Researcher: The target is the PO24 protein from Nephila pilipes, and the binder is a 75-residue helical minibinder.

Target sequence: MVLTKKSGEVFVIDFTVAFEDRLTSFANARQGKIDKYLPIVEHLRREGKVAHVDAIVVGSLGSWDPSNDAALAQMGVSKKYAKLMRKLICLDTIRWSRDIYIQHLTDKKQY

Starting binder: SPSRREKRISFIQAMVEILVNAPDENDSDETVEAIAPVLEEYMRALLEEAESEEDMRELSEDVKRQAREILRERQ

In silico complex, binder last:
Amino acid sequence: MVLTKKSGEVFVIDFTVAFEDRLTSFANARQGKIDKYLPIVEHLRREGKVAHVDAIVVGSLGSWDPSNDAALAQMGVSKKYAKLMRKLICLDTIRWSRDIYIQHLTDKKQY
Amino acid sequence: SPSRREKRISFIQAMVEILVNAPDENDSDETVEAIAPVLEEYMRALLEEAESEEDMRELSEDVKRQAREILRERQ
């Protein structure tokens, strides 16, 4: 997604889910999104704009990457609203991960 | 029809657009409690009822309008 603030400041932010299997999984997922969208941000910076790239990363089991808090704060989201966003995003992620797991089990049994 | 990923991105984008430009950091406990059910219903409707990009756009516009009215009333 691309957010342009009234100041002209631009945020290029993506969303992704990672497995909580290693300490580096969230950092690797975040860096992958940064690398993907960095060329767009570099183009905007060459045009003289203040531009940022980051990601919102959550675990498939509902854990929240603490680095998300810095991204939301940099965009101007207060701590209380960031807490609400965390609750809703993590809840949806847990439900989706469960739905995928159940779908996998039923498809496997259908064979 | 829109994917779950597309619905999540739309949801996150709408929340950020509503909350980033909230006047004077209007984040009192009362205001957060008033906004939360509007965002929760938006999430539910987006995931359970949206079947097209037009549905997602309409839900996004509706949630933004509702939430911005609450923020305006409580500043």

What is the site like?

Modeller: It combines a hydrophobic helical face, including target Y81, L84, M85, L88 and I89, with nearby strands carrying M1 and F15. Target K80 lies at one end, D92 and W96 at the other. All structures and binding effects here are computed, not measured. Each mutant is compared with the template, the best design so far.

Researcher: What does D27Q do? This binder loop aspartate hydrogen-bonds to target S78 and touches K80 and Y81.

Modeller: Computed binding goes down sharply. No reliable pose emerges, so contacts cannot explain why.

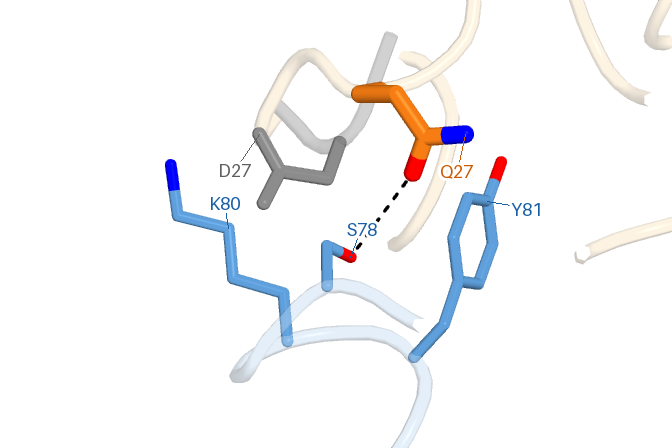
D27Q beside target S78, K80 and Y81, with the old side chain gray, the new orange and target residues blue. Each close-up shows one of several predicted models, with close polar atoms joined by dashes; the text follows the consensus of the predictions, so the two can differ.

Researcher: And L19W, in helix 1, where leucine rests against target Y81 and M85?

Modeller: It is computed to be unfavorable. Tryptophan hydrogen-bonds to the target G76 backbone and reaches V77 and S78, but leaves M85. The binder loop also loses contacts with target Y81, suggesting crowding.

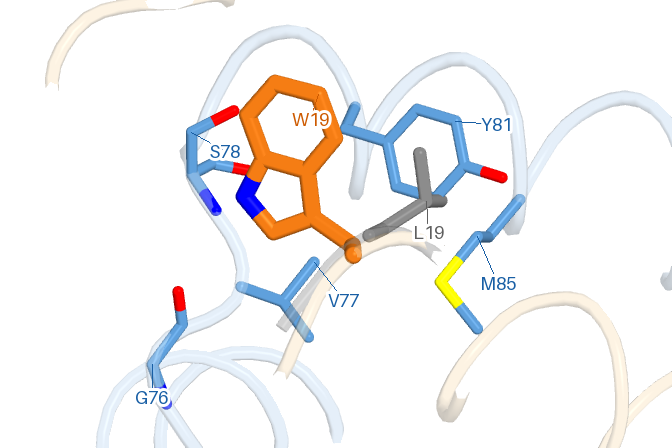
L19W with target G76, V77, S78, Y81 and M85.

Researcher: In helix 2, M43 touches target D92. What about M43Y?

Modeller: That brings a large predicted loss. Tyrosine finds no stable contact and the binder shifts, perhaps because the rigid ring cannot fit where a flexible chain does.

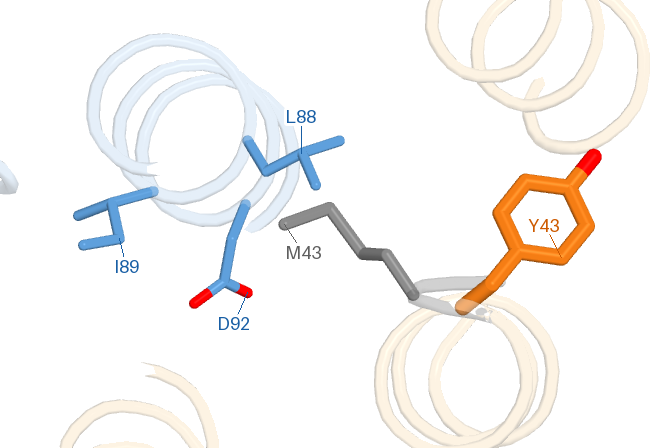
M43Y with target L88, I89 and D92.

Researcher: R5M replaces a helix 1 arginine that pairs with target D14, hydrogen-bonds to the F15 backbone and sits near the like-charged K33.

Modeller: It is predicted to be very harmful. Methionine meets target V17 and S60 in an altered pose. Losing the polar anchors probably outweighs any relief from charge repulsion.

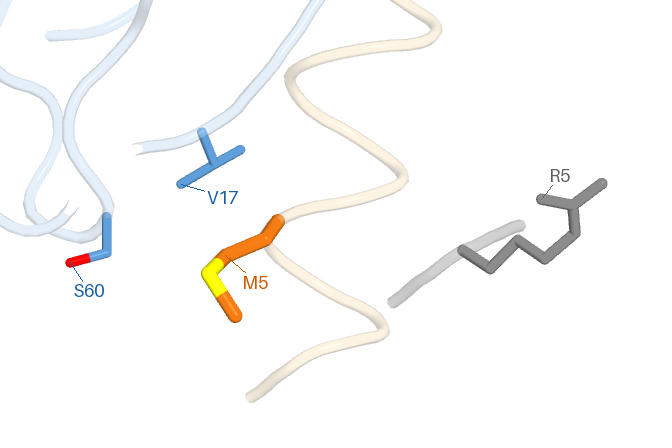
R5M with target V17 and S60, the old binder laid onto the new pose.

Researcher: What about L19M, at the leucine touching target Y81 and M85?

Modeller: Computed binding goes up, and this mutant becomes the template. Methionine keeps both contacts and adds target V77. Its unbranched chain seems to offer reach without tryptophan's bulk.

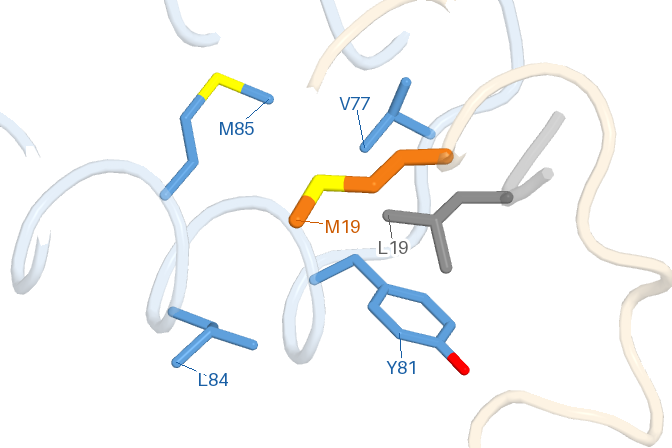
L19M with target V77, Y81, L84 and M85.

Researcher: I12M comes with Q66R. In helix 1, I12 touches target F15, I56, V58 and I89; Q66, in helix 3, has no lasting target contact.

Modeller: The pair gives a predicted gain, and both join L19M in the template. M12 trades target I56 for M85, while R66 still has no steady partner. Better hydrophobic fit is plausible, but neither edit can be credited alone.

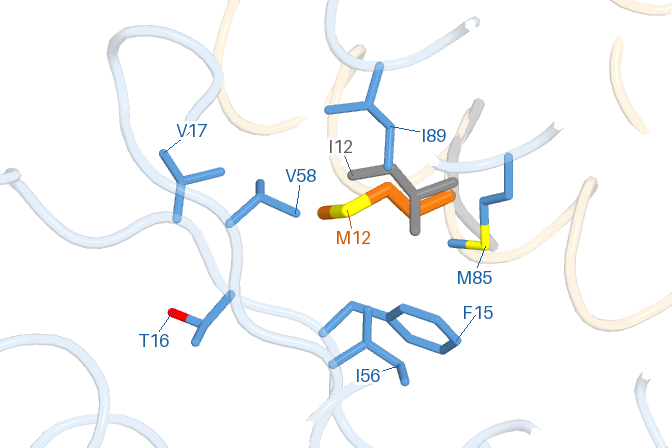
I12M with target F15, I56, V58, M85 and I89.

Researcher: And D27P? The aspartate now hydrogen-bonds to target S78, touches Y81 and has a backbone hydrogen bond with K80.

Modeller: It is predicted to be neutral, so the template stays. Proline touches all three and keeps the backbone bond. The aspartate's charge thus appears dispensable; glutamine's problem may be length or loop shape.

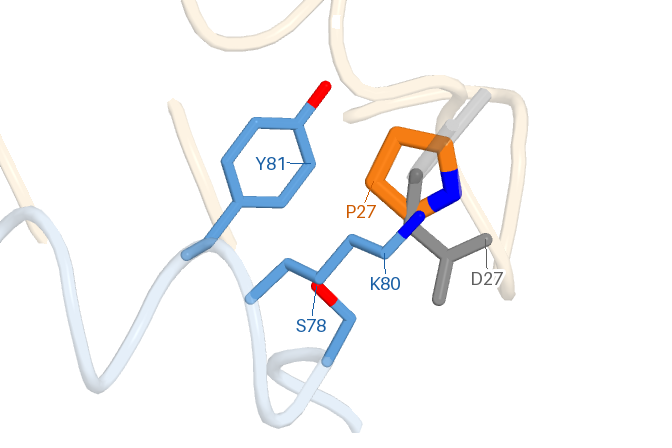
D27P with target S78, K80 and Y81.

Researcher: What of E40M with M43Q, in helix 2? E40 lies against target L88, and M43 against L91, D92 and R95.

Modeller: Computed binding hardly moves, and neither is kept. M40 still touches target L88, while Q43 hydrogen-bonds to that residue's backbone and touches D92. Flexible chains seem acceptable at both positions.

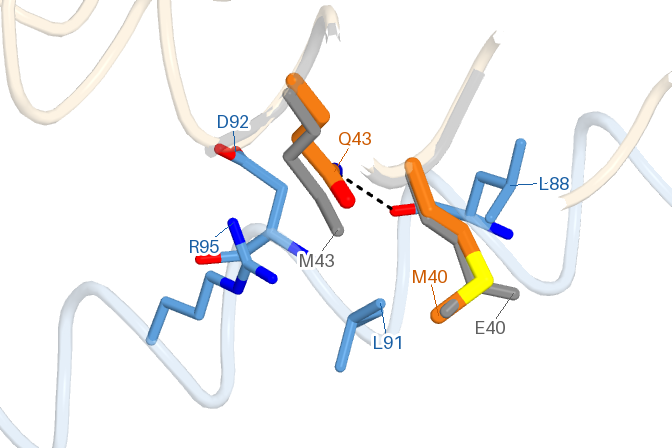
E40M and M43Q with target L88, L91, D92 and R95.

Researcher: L71Y changes a helix 3 leucine that only grazes target Y81.

Modeller: It is predicted to be harmless, but is not carried forward. Tyrosine is just as peripheral, which probably explains the indifference.

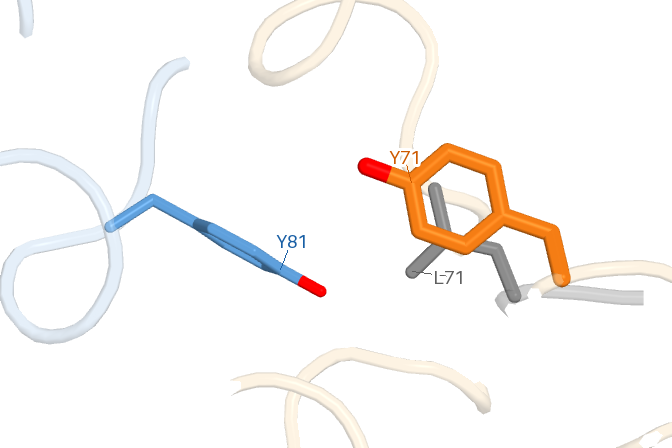
L71Y with target Y81.

Researcher: How does V32W fare? This helix 2 valine sits against target Y81 and L84.

Modeller: There is a predicted loss. Tryptophan exchanges target L84 for K80, and several distant helix 1 contacts disappear. Its bulk may disturb how the binder sits.

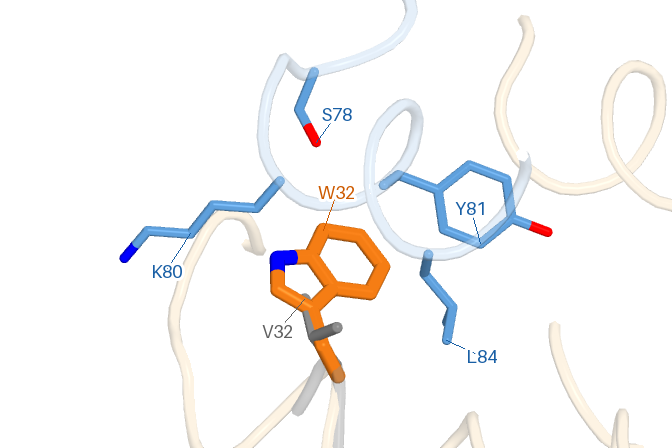
V32W with target S78, K80, Y81 and L84.

Researcher: And V16T, in helix 1, among target M1, F15, M75 and M85?

Modeller: Computed binding goes down. Threonine retains all but target M85. Its shape resembles valine's, so the likely cost is placing a hydroxyl in hydrophobic surroundings.

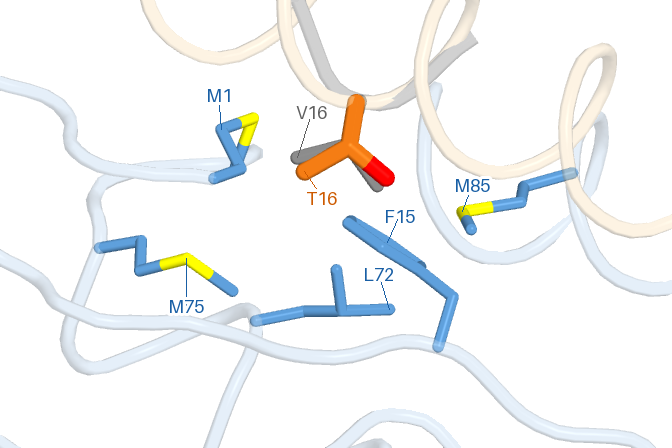
V16T with target M1, F15, L72, M75 and M85.

Researcher: K7F comes with A36W. K7, in helix 1, brushes target W96; A36, in helix 2, touches target L84.

Modeller: Together they are computed to be strongly unfavorable. F7 makes no consistent contact, while W36 spreads over target L84, K87 and L88. More contact need not mean better fit, though either edit could be responsible.

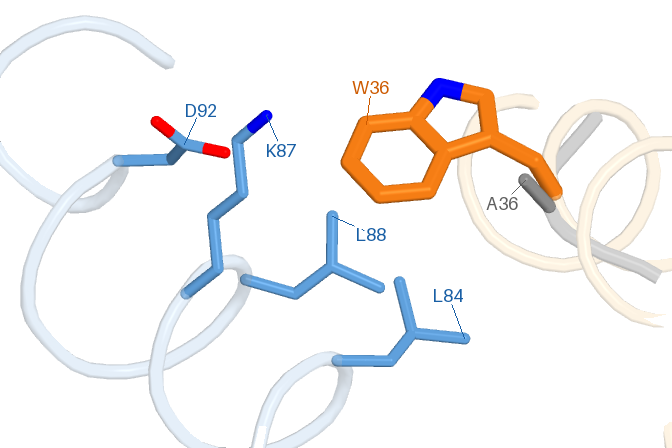
A36W with target L84, K87, L88 and D92, the old binder laid onto the new pose.

Researcher: What about L39N with L47G? These helix 2 leucines touch target L88, and target R95 and W96, respectively.

Modeller: Computed binding drops steeply. N39 scarcely reaches target L88, G47 loses its partners and the pose moves. Both edits remove hydrophobic surface, and glycine may loosen the helix; their effects cannot be separated.

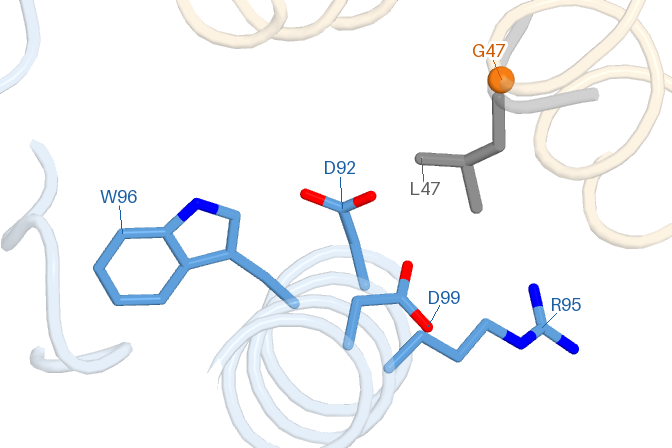
L47G with target D92, R95, W96 and D99.

Researcher: Suppose E17V accompanies D27P. E17, in helix 1, touches target M1, and D27 meets target S78, K80 and Y81.

Modeller: The combination is predicted to be neutral and is not adopted. Binder V17 skims target M1 and L3, while proline again contacts the aspartate's partners. Neither acidic side chain appears essential.

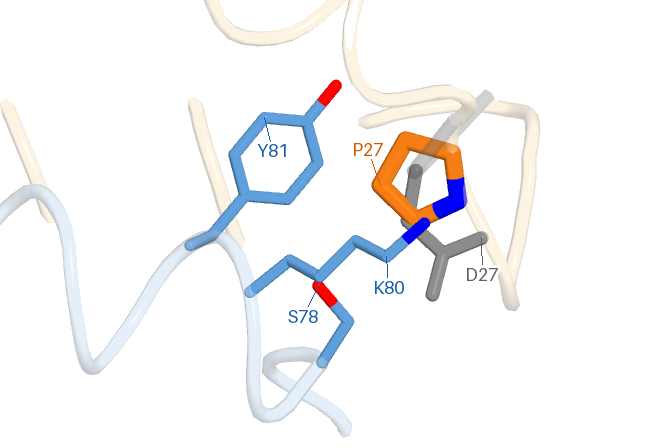
D27P with target S78, K80 and Y81.

Researcher: And A36Y alone, at the alanine beside target L84?

Modeller: It is predicted to be deleterious. Tyrosine adds target L88, but binder I35 loses target Y81. A small residue here may let the helices sit closer.

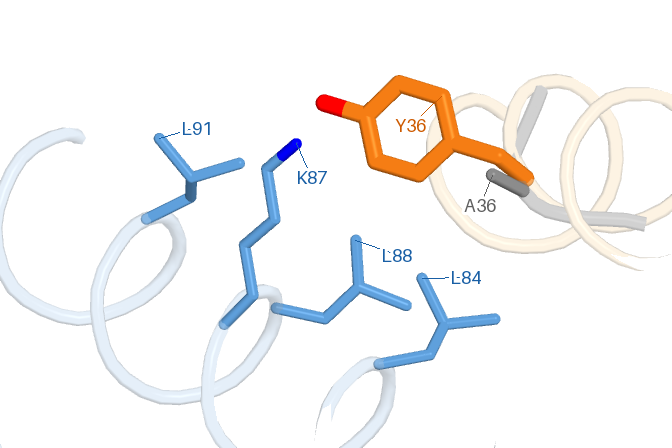
A36Y with target L84, K87, L88 and L91.

Researcher: What does L39V do to the leucine facing target L88?

Modeller: It lowers computed binding. Valine still touches L88, but binder M15 loses target I89 and binder L47 loses target W96. The shorter, beta-branched chain may support the surrounding packing less well.

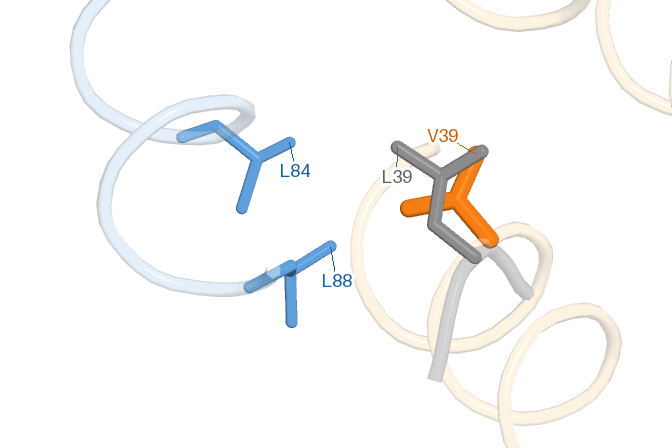
L39V with target L84 and L88.

Researcher: R4T and R8H change two helix 1 arginines touching target W96. R8 also touches target V17, forms a salt bridge with D92, and hydrogen-bonds to T93 and the G59 and S60 backbones.

Modeller: The pair is predicted to be harmful. T4 keeps target W96, and H8 hydrogen-bonds to target D92 and T93, but the salt bridge and backbone bonds vanish. Histidine's shorter reach may matter, though R4T could contribute.

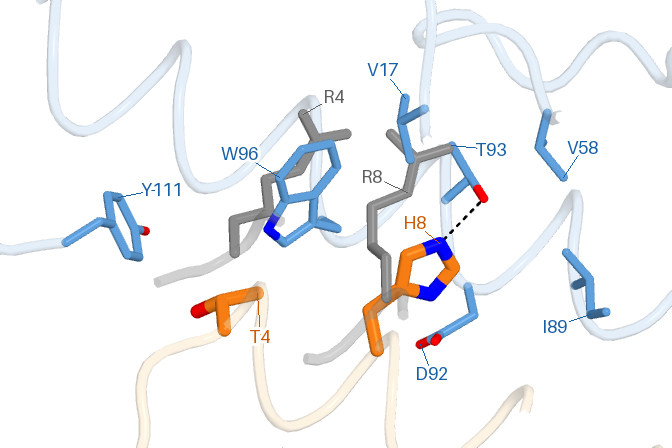
R4T and R8H with target V17, D92, T93 and W96.

Researcher: And R8A alone, within that same network?

Modeller: It is computed to be unfavorable. Alanine retains only target W96, suggesting that arginine's charge and hydrogen bonds matter in their own right.

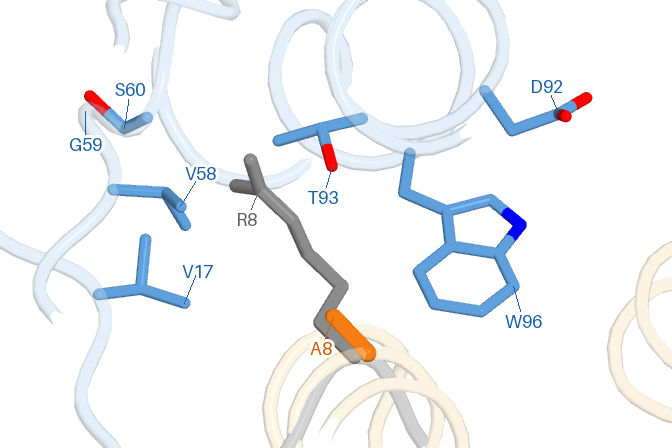
R8A with target G59, S60, D92, T93 and W96.

Researcher: F11L changes a helix 1 ring lying against target L88 and D92.

Modeller: Computed binding is about level, so the template stands. Leucine keeps only target D92, while binder M43 picks up target L88, possibly compensating.

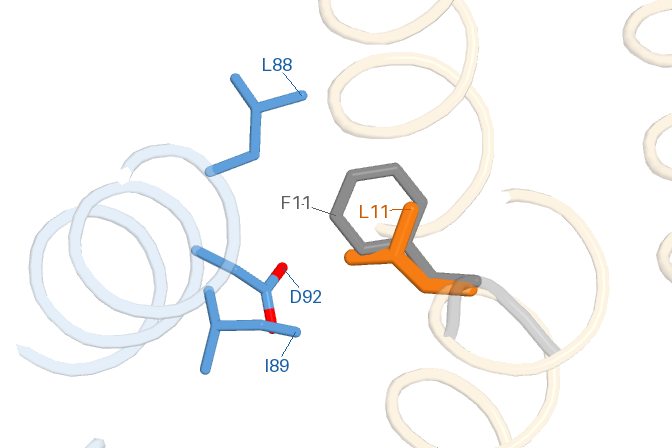
F11L with target L88, I89 and D92.

Researcher: Which design is best overall?

Modeller: The template carrying L19M, I12M and Q66R. Its computed binding is far above the start's, and its interface is confidently predicted.

Final binder: SPSRREKRISFMQAMVEIMVNAPDENDSDETVEAIAPVLEEYMRALLEEAESEEDMRELSEDVKRRAREILRERQ

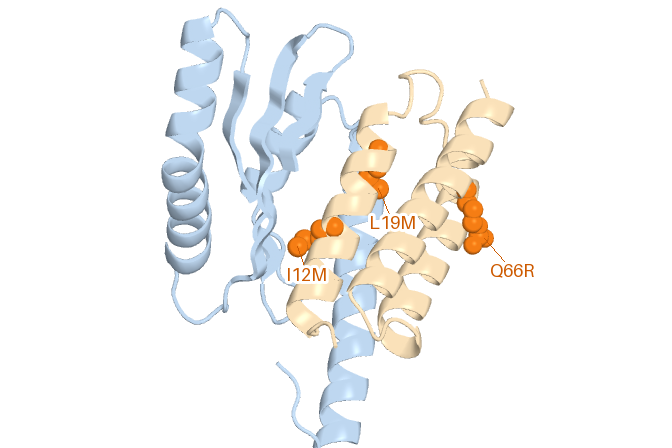
The final complex, with the target pale blue, the binder pale orange and side chains changed from the start as orange spheres.

Researcher: What does this target want from a binder?

Modeller: The predictions favor a hydrophobic center with polar anchors at one end. In the center, they favor flexible M19 against target V77, Y81 and M85, nonpolar V16 beside target F15, and L39 against target L88. Binder M12 also fits, though its support comes only alongside Q66R. The favored anchors are binder R5, bonding to the target strand, and R8, linking target D92 and T93 with the neighboring loop.

They tolerate proline at binder position 27, leucine at 11, and methionine at 40 together with glutamine at 43. They disfavor large aromatic rings at 19, 32, 36 and 43, glutamine at 27, a hydroxyl at 16, shortening L39, and removing either anchoring arginine.